# Reshaping a nanobody against 4-carboxymuconolactone decarboxylase

The target, 4-carboxymuconolactone decarboxylase: MTESSTGWTGGQNAFGDFAPGMVHYTDRVLFDEVWEREGLSKRDRSLVTVAALTALGKTDQLAFHLGYARQNGVTDDELKEALLQLAFYAGWPNGMGAMNVLKSIVDREASDRSDQ

The starting nanobody: QVQLVESGGGLVQPGGSLRLSCAASGFTSSIQFMGWYRQAPGKQRELVARFIGGGSTRYADSVKGRFTISGDNAKNTVYLQMNSLKPEDTAVYYCNAEEYKPFGSGKPEEYWGQGTQVTVSS

Predicted structure:
């Protein structure tokens, strides 16, 4: 197998042979099918996913999904408004935690990485 | 597997132009795709130009006004248009990309291309 660009590979990259069932449903069903359904745009699906992860305090996964939301057309200002909203509905610490993740992504993009 | 493939390097006279391309493949999702660094012999690698999320760009002072980064993050391709080239621009130019993995530690992962040589000389 040689073509990695023909389908989602994030589950495979994370788990390989360790959890083949999790890999299959993650890559082939969640990302290749559910995310591709027409009933909600990828933008809206990203906002729903960010909301769920924020409410559950899942900041590791949130780093990816905040970035994916930006790729799917959600602006940084819109994300800040969404996270502000969620702080009132999902708890202030959860909203602040998510805002910190967004800030770290933006700050890293602004930094000079010549210190490699 | 993630791959970054640079092209467009070569030999050019001072004042000339080159356009570098970097095609990325094997990324799981992300377009946190980045930019260009360069390394001259005996020197440390330095930033040349970088995309920042939201469409903003960042340039090293030494190339501002002469180099332009462009591209389409949705297509995972970035370009560097290099005008008014000087001998001091002679270096290996590297494409760099970053990706946040959906099941990772929340920290970005970095990838580098093999480099393409740019030589500016009479």
């Amino acid at each position: 197998m040689t073509e990695s660009s023909t389908g989602w590979t994030g589950g495979q990259n994370a788990f390989g042979d360790f959890a083949p069932g999790m890999v299959h449903y993650t890559d082939r069903v969640l990302f290749d099918e559910v995310w591709e359904r027409e009933g909600l745009s990828k933008r809206d699906r990203s906002l729903v996913t960010v909301a769920a992860l924020t409410a559950l305090g899942k900041t590791d996964q949130l780093a990816f999904h905040l970035g994916y939301a930006r790729q799917n057309g959600v602006t940084d200002d819109e994300l800040k408004e969404a996270l502000l909203q969620l702080a009132f509905y999902a708890g202030w610490p959860n909203g602040m935690g998510a805002m910190n993740v967004l800030k770290s992504i933006v700050d890293r993009e602004a930094s000079d990485r010549s210190d490699q | 597997q993630v791959q970054l493939v640079e092209s467009g390097g070569g030999l050019v006279q001072p004042g000339g132009s080159l356009r570098l391309s970097c095609a990325a493949s094997g990324f799981t999702s992300s377009i946190q795709f980045m930019g260009w660094y360069r390394q001259a012999p005996g020197k440390q690698r330095e930033l040349v130009a970088r995309f920042i999320g939201g469409g903003s760009t960042r340039y090293a002072d030494s190339v501002k006004g002469r180099f332009t980064i462009s591209g389409d993050n949705a297509k995972n391709t970035v370009y560097l248009q290099m005008n008014s080239l000087k001998p001091e621009d002679t270096a290996v130019y590297y494409c760099n990309a970053e990706e946040y993995k959906p099941f990772g530690s929340g920290k970005p992962e970095e990838y580098w291309g093999q480099g393409t040589q740019v030589t500016v000389s009479s």

The site is mostly helical. On the target, F64 and I105 offer hydrophobic surface, W8 sits in a nearby loop, and R108, E109 and R113 form a charged stretch. The starting binder reaches W8 with CDR1, E109 with CDR2, and the hydrophobic patch and both arginines with CDR3. Residues are numbered sequentially along each chain, without an antibody scheme.

Every structure and outcome here is a computed prediction, and no binding has been measured. Each candidate is compared with the template, the best design up to that point.

## K107E

Swapping lysine for glutamate at CDR3 position 107 leaves predicted binding about the same. Neither side chain keeps hold of the target, which probably explains why even a charge reversal goes unnoticed. The template keeps K107.

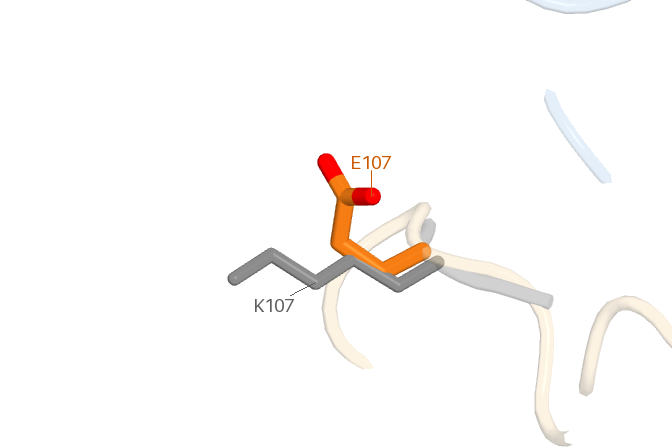
K107E in close-up, with the old side chain gray and the new one orange; target residues, blue in these views, are too distant to appear here. The close-ups each come from a single predicted structure, whose polar contacts are dashed; the text goes by what most predictions agree on, which may be fewer bonds.

## R58F

With R58F in CDR2, the nanobody is predicted to bind more weakly. The arginine donates a hydrogen bond to the backbone of target A110, which a phenylalanine ring cannot do. Losing that bond may matter, but the candidate's placement is too uncertain to say what the ring does instead. R58 stays.

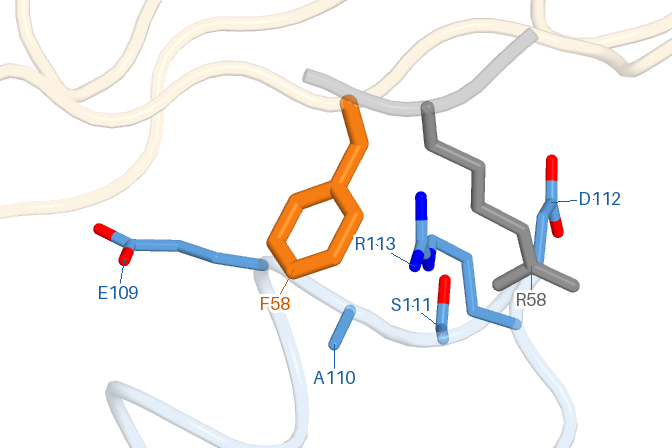
R58F with the target stretch from E109 to R113.

## I52T

The CDR2 replacement I52T is predicted to boost binding. Both isoleucine and threonine rest against target E109, but threonine is smaller and has a hydroxyl, so it plausibly makes a better neighbor for a charged side chain. No new hydrogen bond appears to confirm this, and the backbone of binder I31 actually loses its bond to target Q71. The candidate becomes the template.

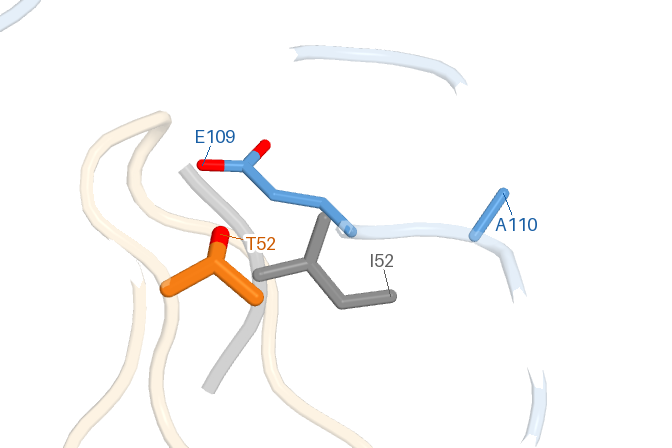
I52T beside target E109 and A110.

## Q32Y

Putting tyrosine in place of Q32 in CDR1 is predicted to diminish binding. The glutamine hydrogen-bonds to the backbone of target I105 and lies against E109, whereas the tyrosine finds no lasting partner. Binder T28 gains a backbone bond to target N13, and binder I31 meets target F64 and Y68, apparently without making up the loss. A slim, flexible amide seems to suit this spot better than a ring, and Q32 is retained.

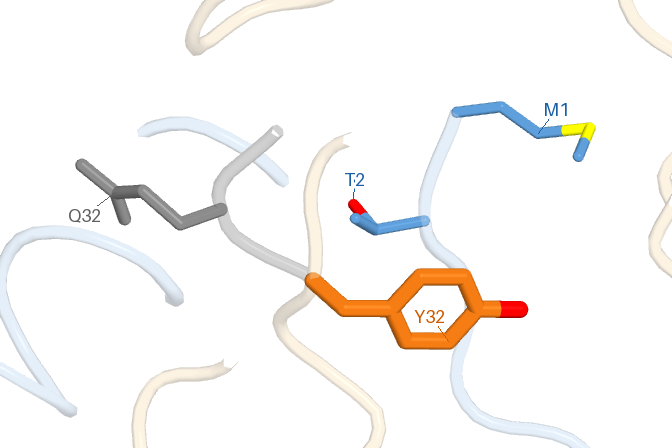
Q32Y, with the old binder overlaid on the new pose and target M1 and T2 drawn.

## E110T

The candidate carrying E110T in CDR3 is predicted to bind more tightly. In the template, this glutamate forms a salt bridge with target R113, while the threonine has no persistent contact. The contacts therefore don't explain the gain, though exposed salt bridges can be worth little because water competes for both charges. T110 joins T52 in the template.

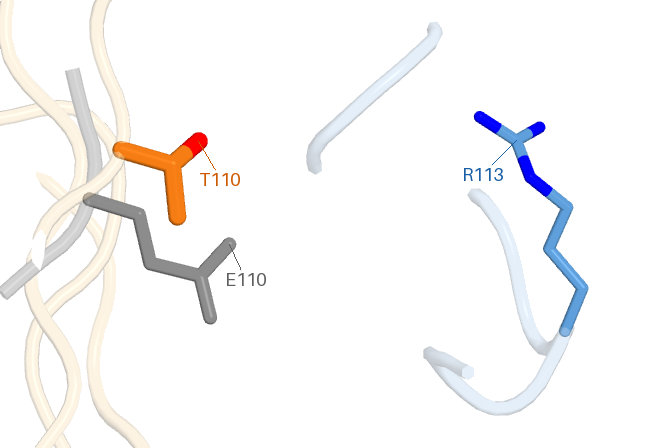
E110T and target R113.

## S105A

S105A, also in CDR3, is predicted to weaken binding. Serine and alanine both just graze target D60, and elsewhere binder T28 gains contact with target G10. Nothing there accounts for the drop. The hydroxyl might help the loop keep its shape or sit comfortably near an acid, and the template holds on to it.

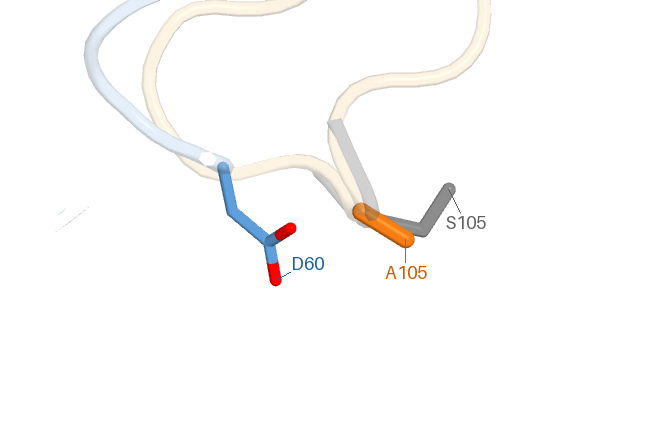
S105A near target D60.

## P108G

Predicted binding falls sharply when glycine replaces P108 in CDR3. The proline only brushes target R108, and the glycine has no regular contact, yet the whole nanobody shifts. Binder Y100 gains target G67, but binder S29 loses target Y68 and Q71, and binder S30 loses its hydrogen bond to the target's F64 backbone. Proline restricts a backbone while glycine frees it, so P108 probably braces the loop. It stays.

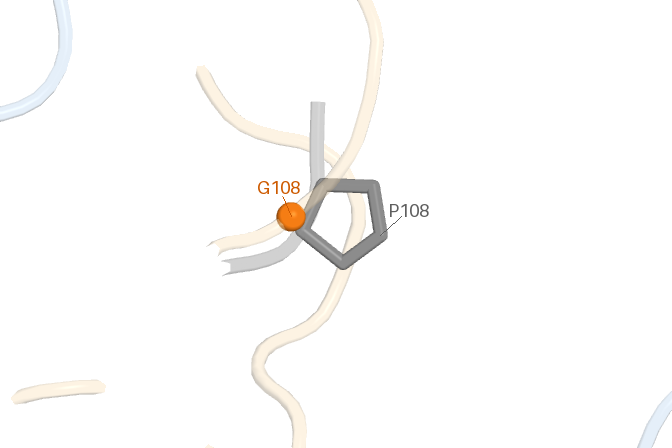
P108G, with the old binder superimposed on the new pose and no target residue near enough to draw.

## T28L

Leucine in place of T28 in CDR1 is predicted to tighten binding. The threonine skims target W8, G10, N13 and F64, and the leucine only skims Q71. The gains lie nearby: binder S29 now rests on target F64, and binder Q32 hydrogen-bonds to target E109. This suggests that leucine helps by reseating CDR1 more than by burying itself. L28 is carried forward.

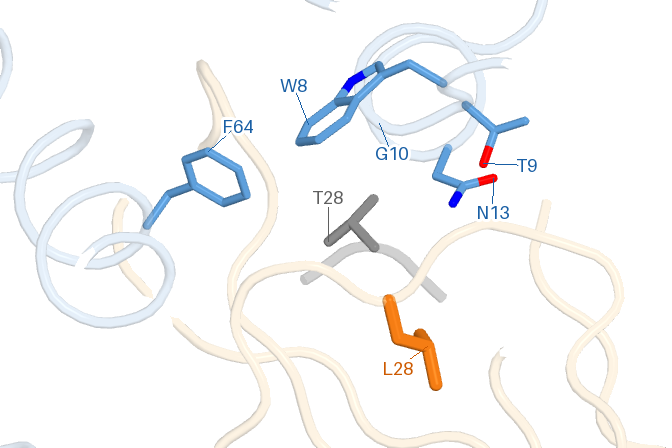
T28L with target W8, T9, G10, N13 and F64.

## G26V

G26V, at the start of CDR1, makes no appreciable difference to predicted binding. Glycine and valine each make only glancing contact with T9, in a target loop. There seems to be room for a branched side chain here but little for it to grip, so the template is unchanged.

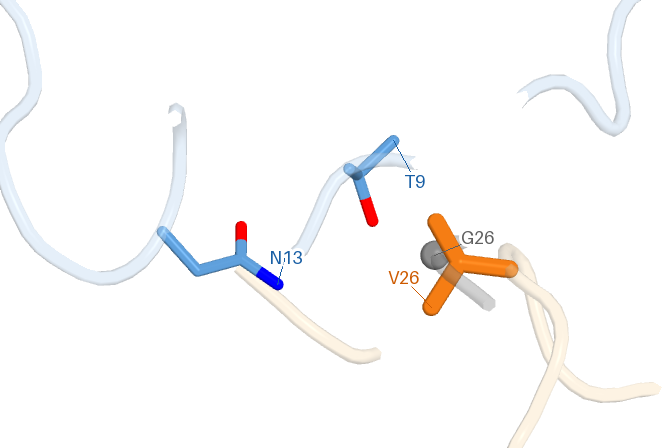
G26V alongside target T9 and N13.

## G53A

With G53A in CDR2, the nanobody is predicted to bind far more weakly. The glycine backbone hydrogen-bonds to target E109, whereas the alanine lies against target Q71 in a shifted pose. Binder S29 and S30 lose their hold on target F64, and S30 leaves G67 too. New contacts form, from binder L28, Y37 and L47 to target W8, S114 and D112 respectively, but do not compensate. Even a methyl group may crowd or bend the turn that presents the backbone to E109. G53 remains.

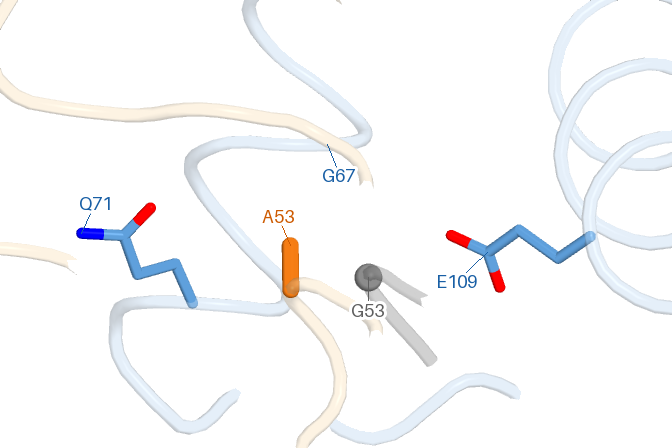
G53A with target G67, Q71 and E109.

## E98Y

A large loss of predicted binding follows E98Y in CDR3. The glutamate forms a salt bridge with target R108, which a bulky, neutral tyrosine cannot reproduce. This charge pair may be an anchor, although the candidate has no reliable modelled position from which to separate lost charge from added bulk. The template keeps E98.

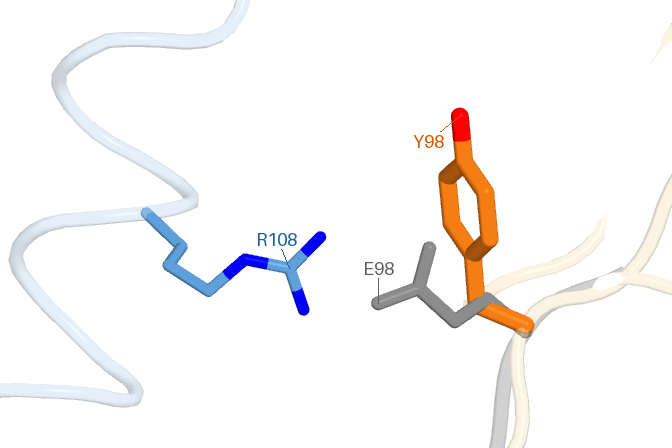
E98Y, with the variant overlaid on the earlier design's pose and target R108 drawn.

## R50W

The CDR2 replacement R50W is predicted to diminish binding. In the current template, the arginine makes light contact with target D112, while tryptophan makes none that lasts. Binder L47 and E98 both pick up target R113, the latter through a salt bridge, yet the design still fares worse. A positive charge near the acidic D112 may be more useful than so faint a contact suggests, and R50 is kept.

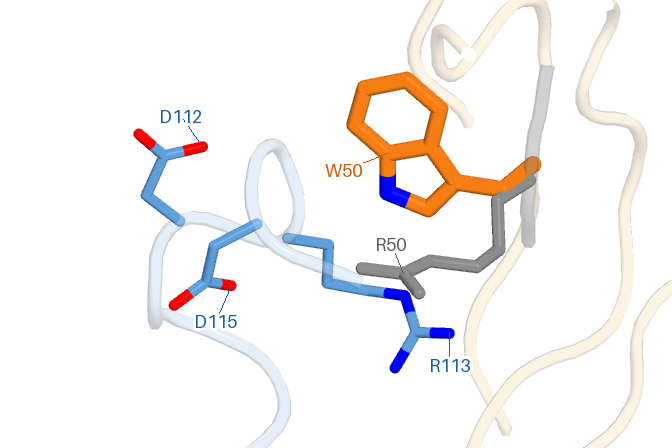
R50W with target D112, R113 and D115.

## G54R

Arginine at CDR2 position 54 is predicted to diminish binding greatly. Like its neighbor, G54 hydrogen-bonds to target E109 through its backbone. The arginine gives up that bond and presses against target R70, bringing like charges together. Binder R50 and R58 gain bonds to the target backbone, but binder S29 loses target Y68 and Q71, and binder S30 loses G67. Repulsion and lost glycine flexibility could both contribute. G54 stays.

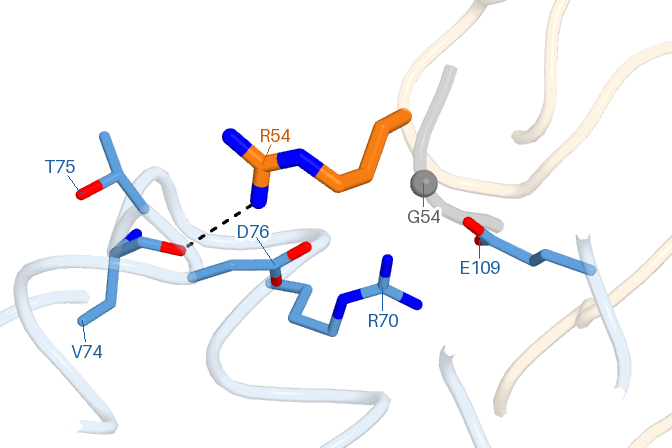
G54R with target R70, V74, T75, D76 and E109.

## F33Y

The candidate with F33Y in CDR1 is predicted to bind much more weakly. The phenylalanine lies against target R108 and E109, whose side chains offer hydrocarbon stems as well as charged tips. Tyrosine only grazes target G67, R70 and E109, and the nanobody moves. Binder P108 gains target R108, but binder S29 comes away from target W8, F64 and Y68. The fit may be too close for an extra hydroxyl, so F33 is retained.

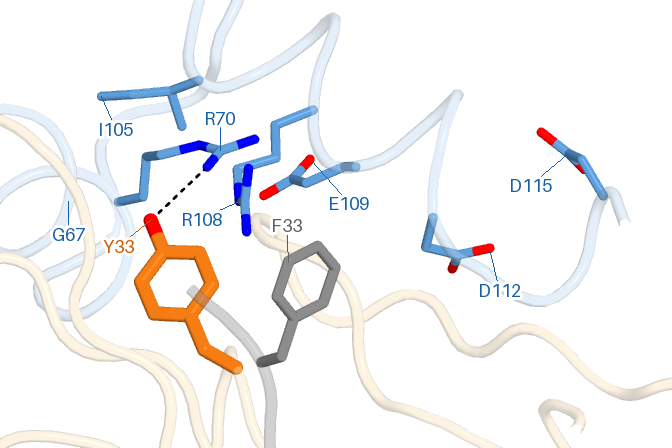
F33Y among target G67, R70, I105, R108, E109, D112 and D115.

## P102M

Predicted binding holds about level with P102M in CDR3. Proline sits against target G10 and F64, and methionine keeps F64 while trading G10 for target F31. This looks like an even exchange of nonpolar contacts, and the template stays with proline.

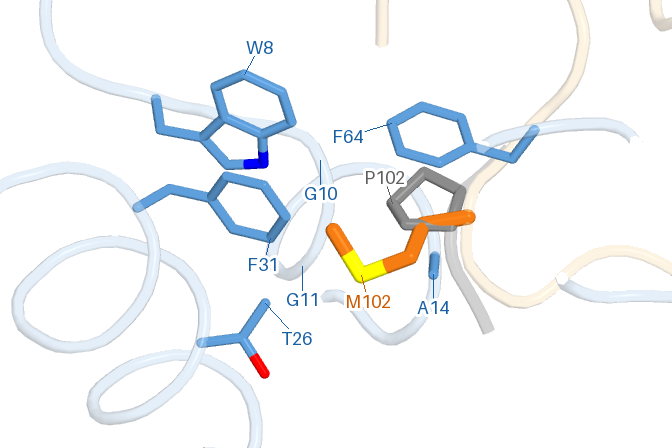
P102M with target W8, G10, G11, A14, T26, F31 and F64.

## F33M

Methionine in place of F33 in CDR1 is predicted to cut binding steeply. Where the ring covers target R108 and E109, methionine merely brushes E109. The pose shifts and, despite new contacts from binder L28, Y37 and P108, binder S29 again loses target W8, F64 and Y68. Tyrosine keeps the ring and methionine keeps the hydrophobicity, yet neither substitutes, which suggests that phenylalanine's particular shape matters. F33 stays.

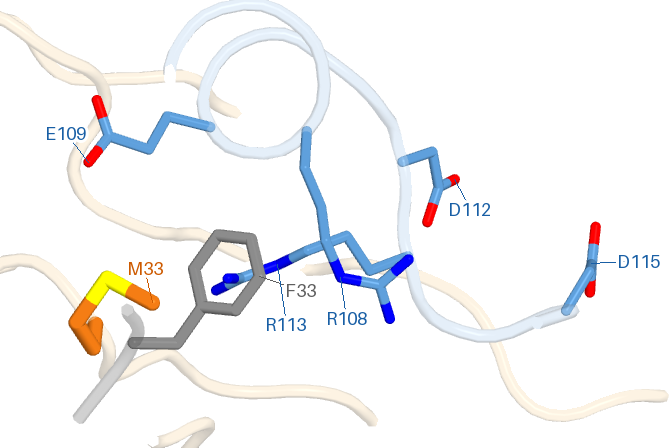
F33M with target R108, E109, D112, R113 and D115.

## The resulting design

The best design carries T28L/I52T/E110T: QVQLVESGGGLVQPGGSLRLSCAASGFLSSIQFMGWYRQAPGKQRELVARFTGGGSTRYADSVKGRFTISGDNAKNTVYLQMNSLKPEDTAVYYCNAEEYKPFGSGKPETYWGQGTQVTVSS

It is predicted to bind much more tightly than the starting nanobody, with moderate confidence in the modelled interface.

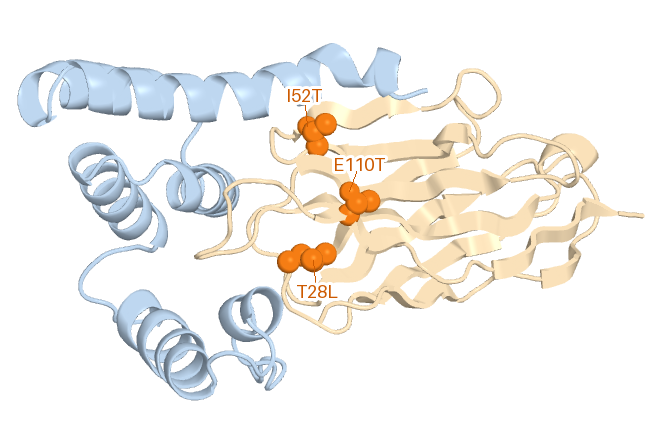
The whole final complex, with the target pale blue, the binder pale orange and the side chains that differ from the start as orange spheres.

## What this target wants

The predictions favor a binder that surrounds target R108 and E109 with well-matched partners. Binder position 98 suits an acid facing R108, position 33 a phenylalanine across both residues, and position 32 a glutamine that hydrogen-bonds to both. In CDR2, a small polar threonine at 52 and glycines at 53 and 54 let the backbone reach E109.

Across the site, the small binder serines S29 and S30 nestle around target F64 and Q71, and they lose contacts in every candidate whose pose shifts. Binder Y100, P102 and F103 cover nonpolar surface including target F64, I105 and F15. Of these five positions, only 102 is varied, and it accepts methionine.

Around this core, the predictions favor leucine at binder position 28, serine at 105, proline at 108 and threonine at 110, while 26 and 107 tolerate the replacements tried. They argue against adding side chains to the CDR2 glycines, placing a positive charge beside target R70, loosening CDR3 with glycine at 108, or putting aromatic rings in place of binder Q32, R50, R58 or E98.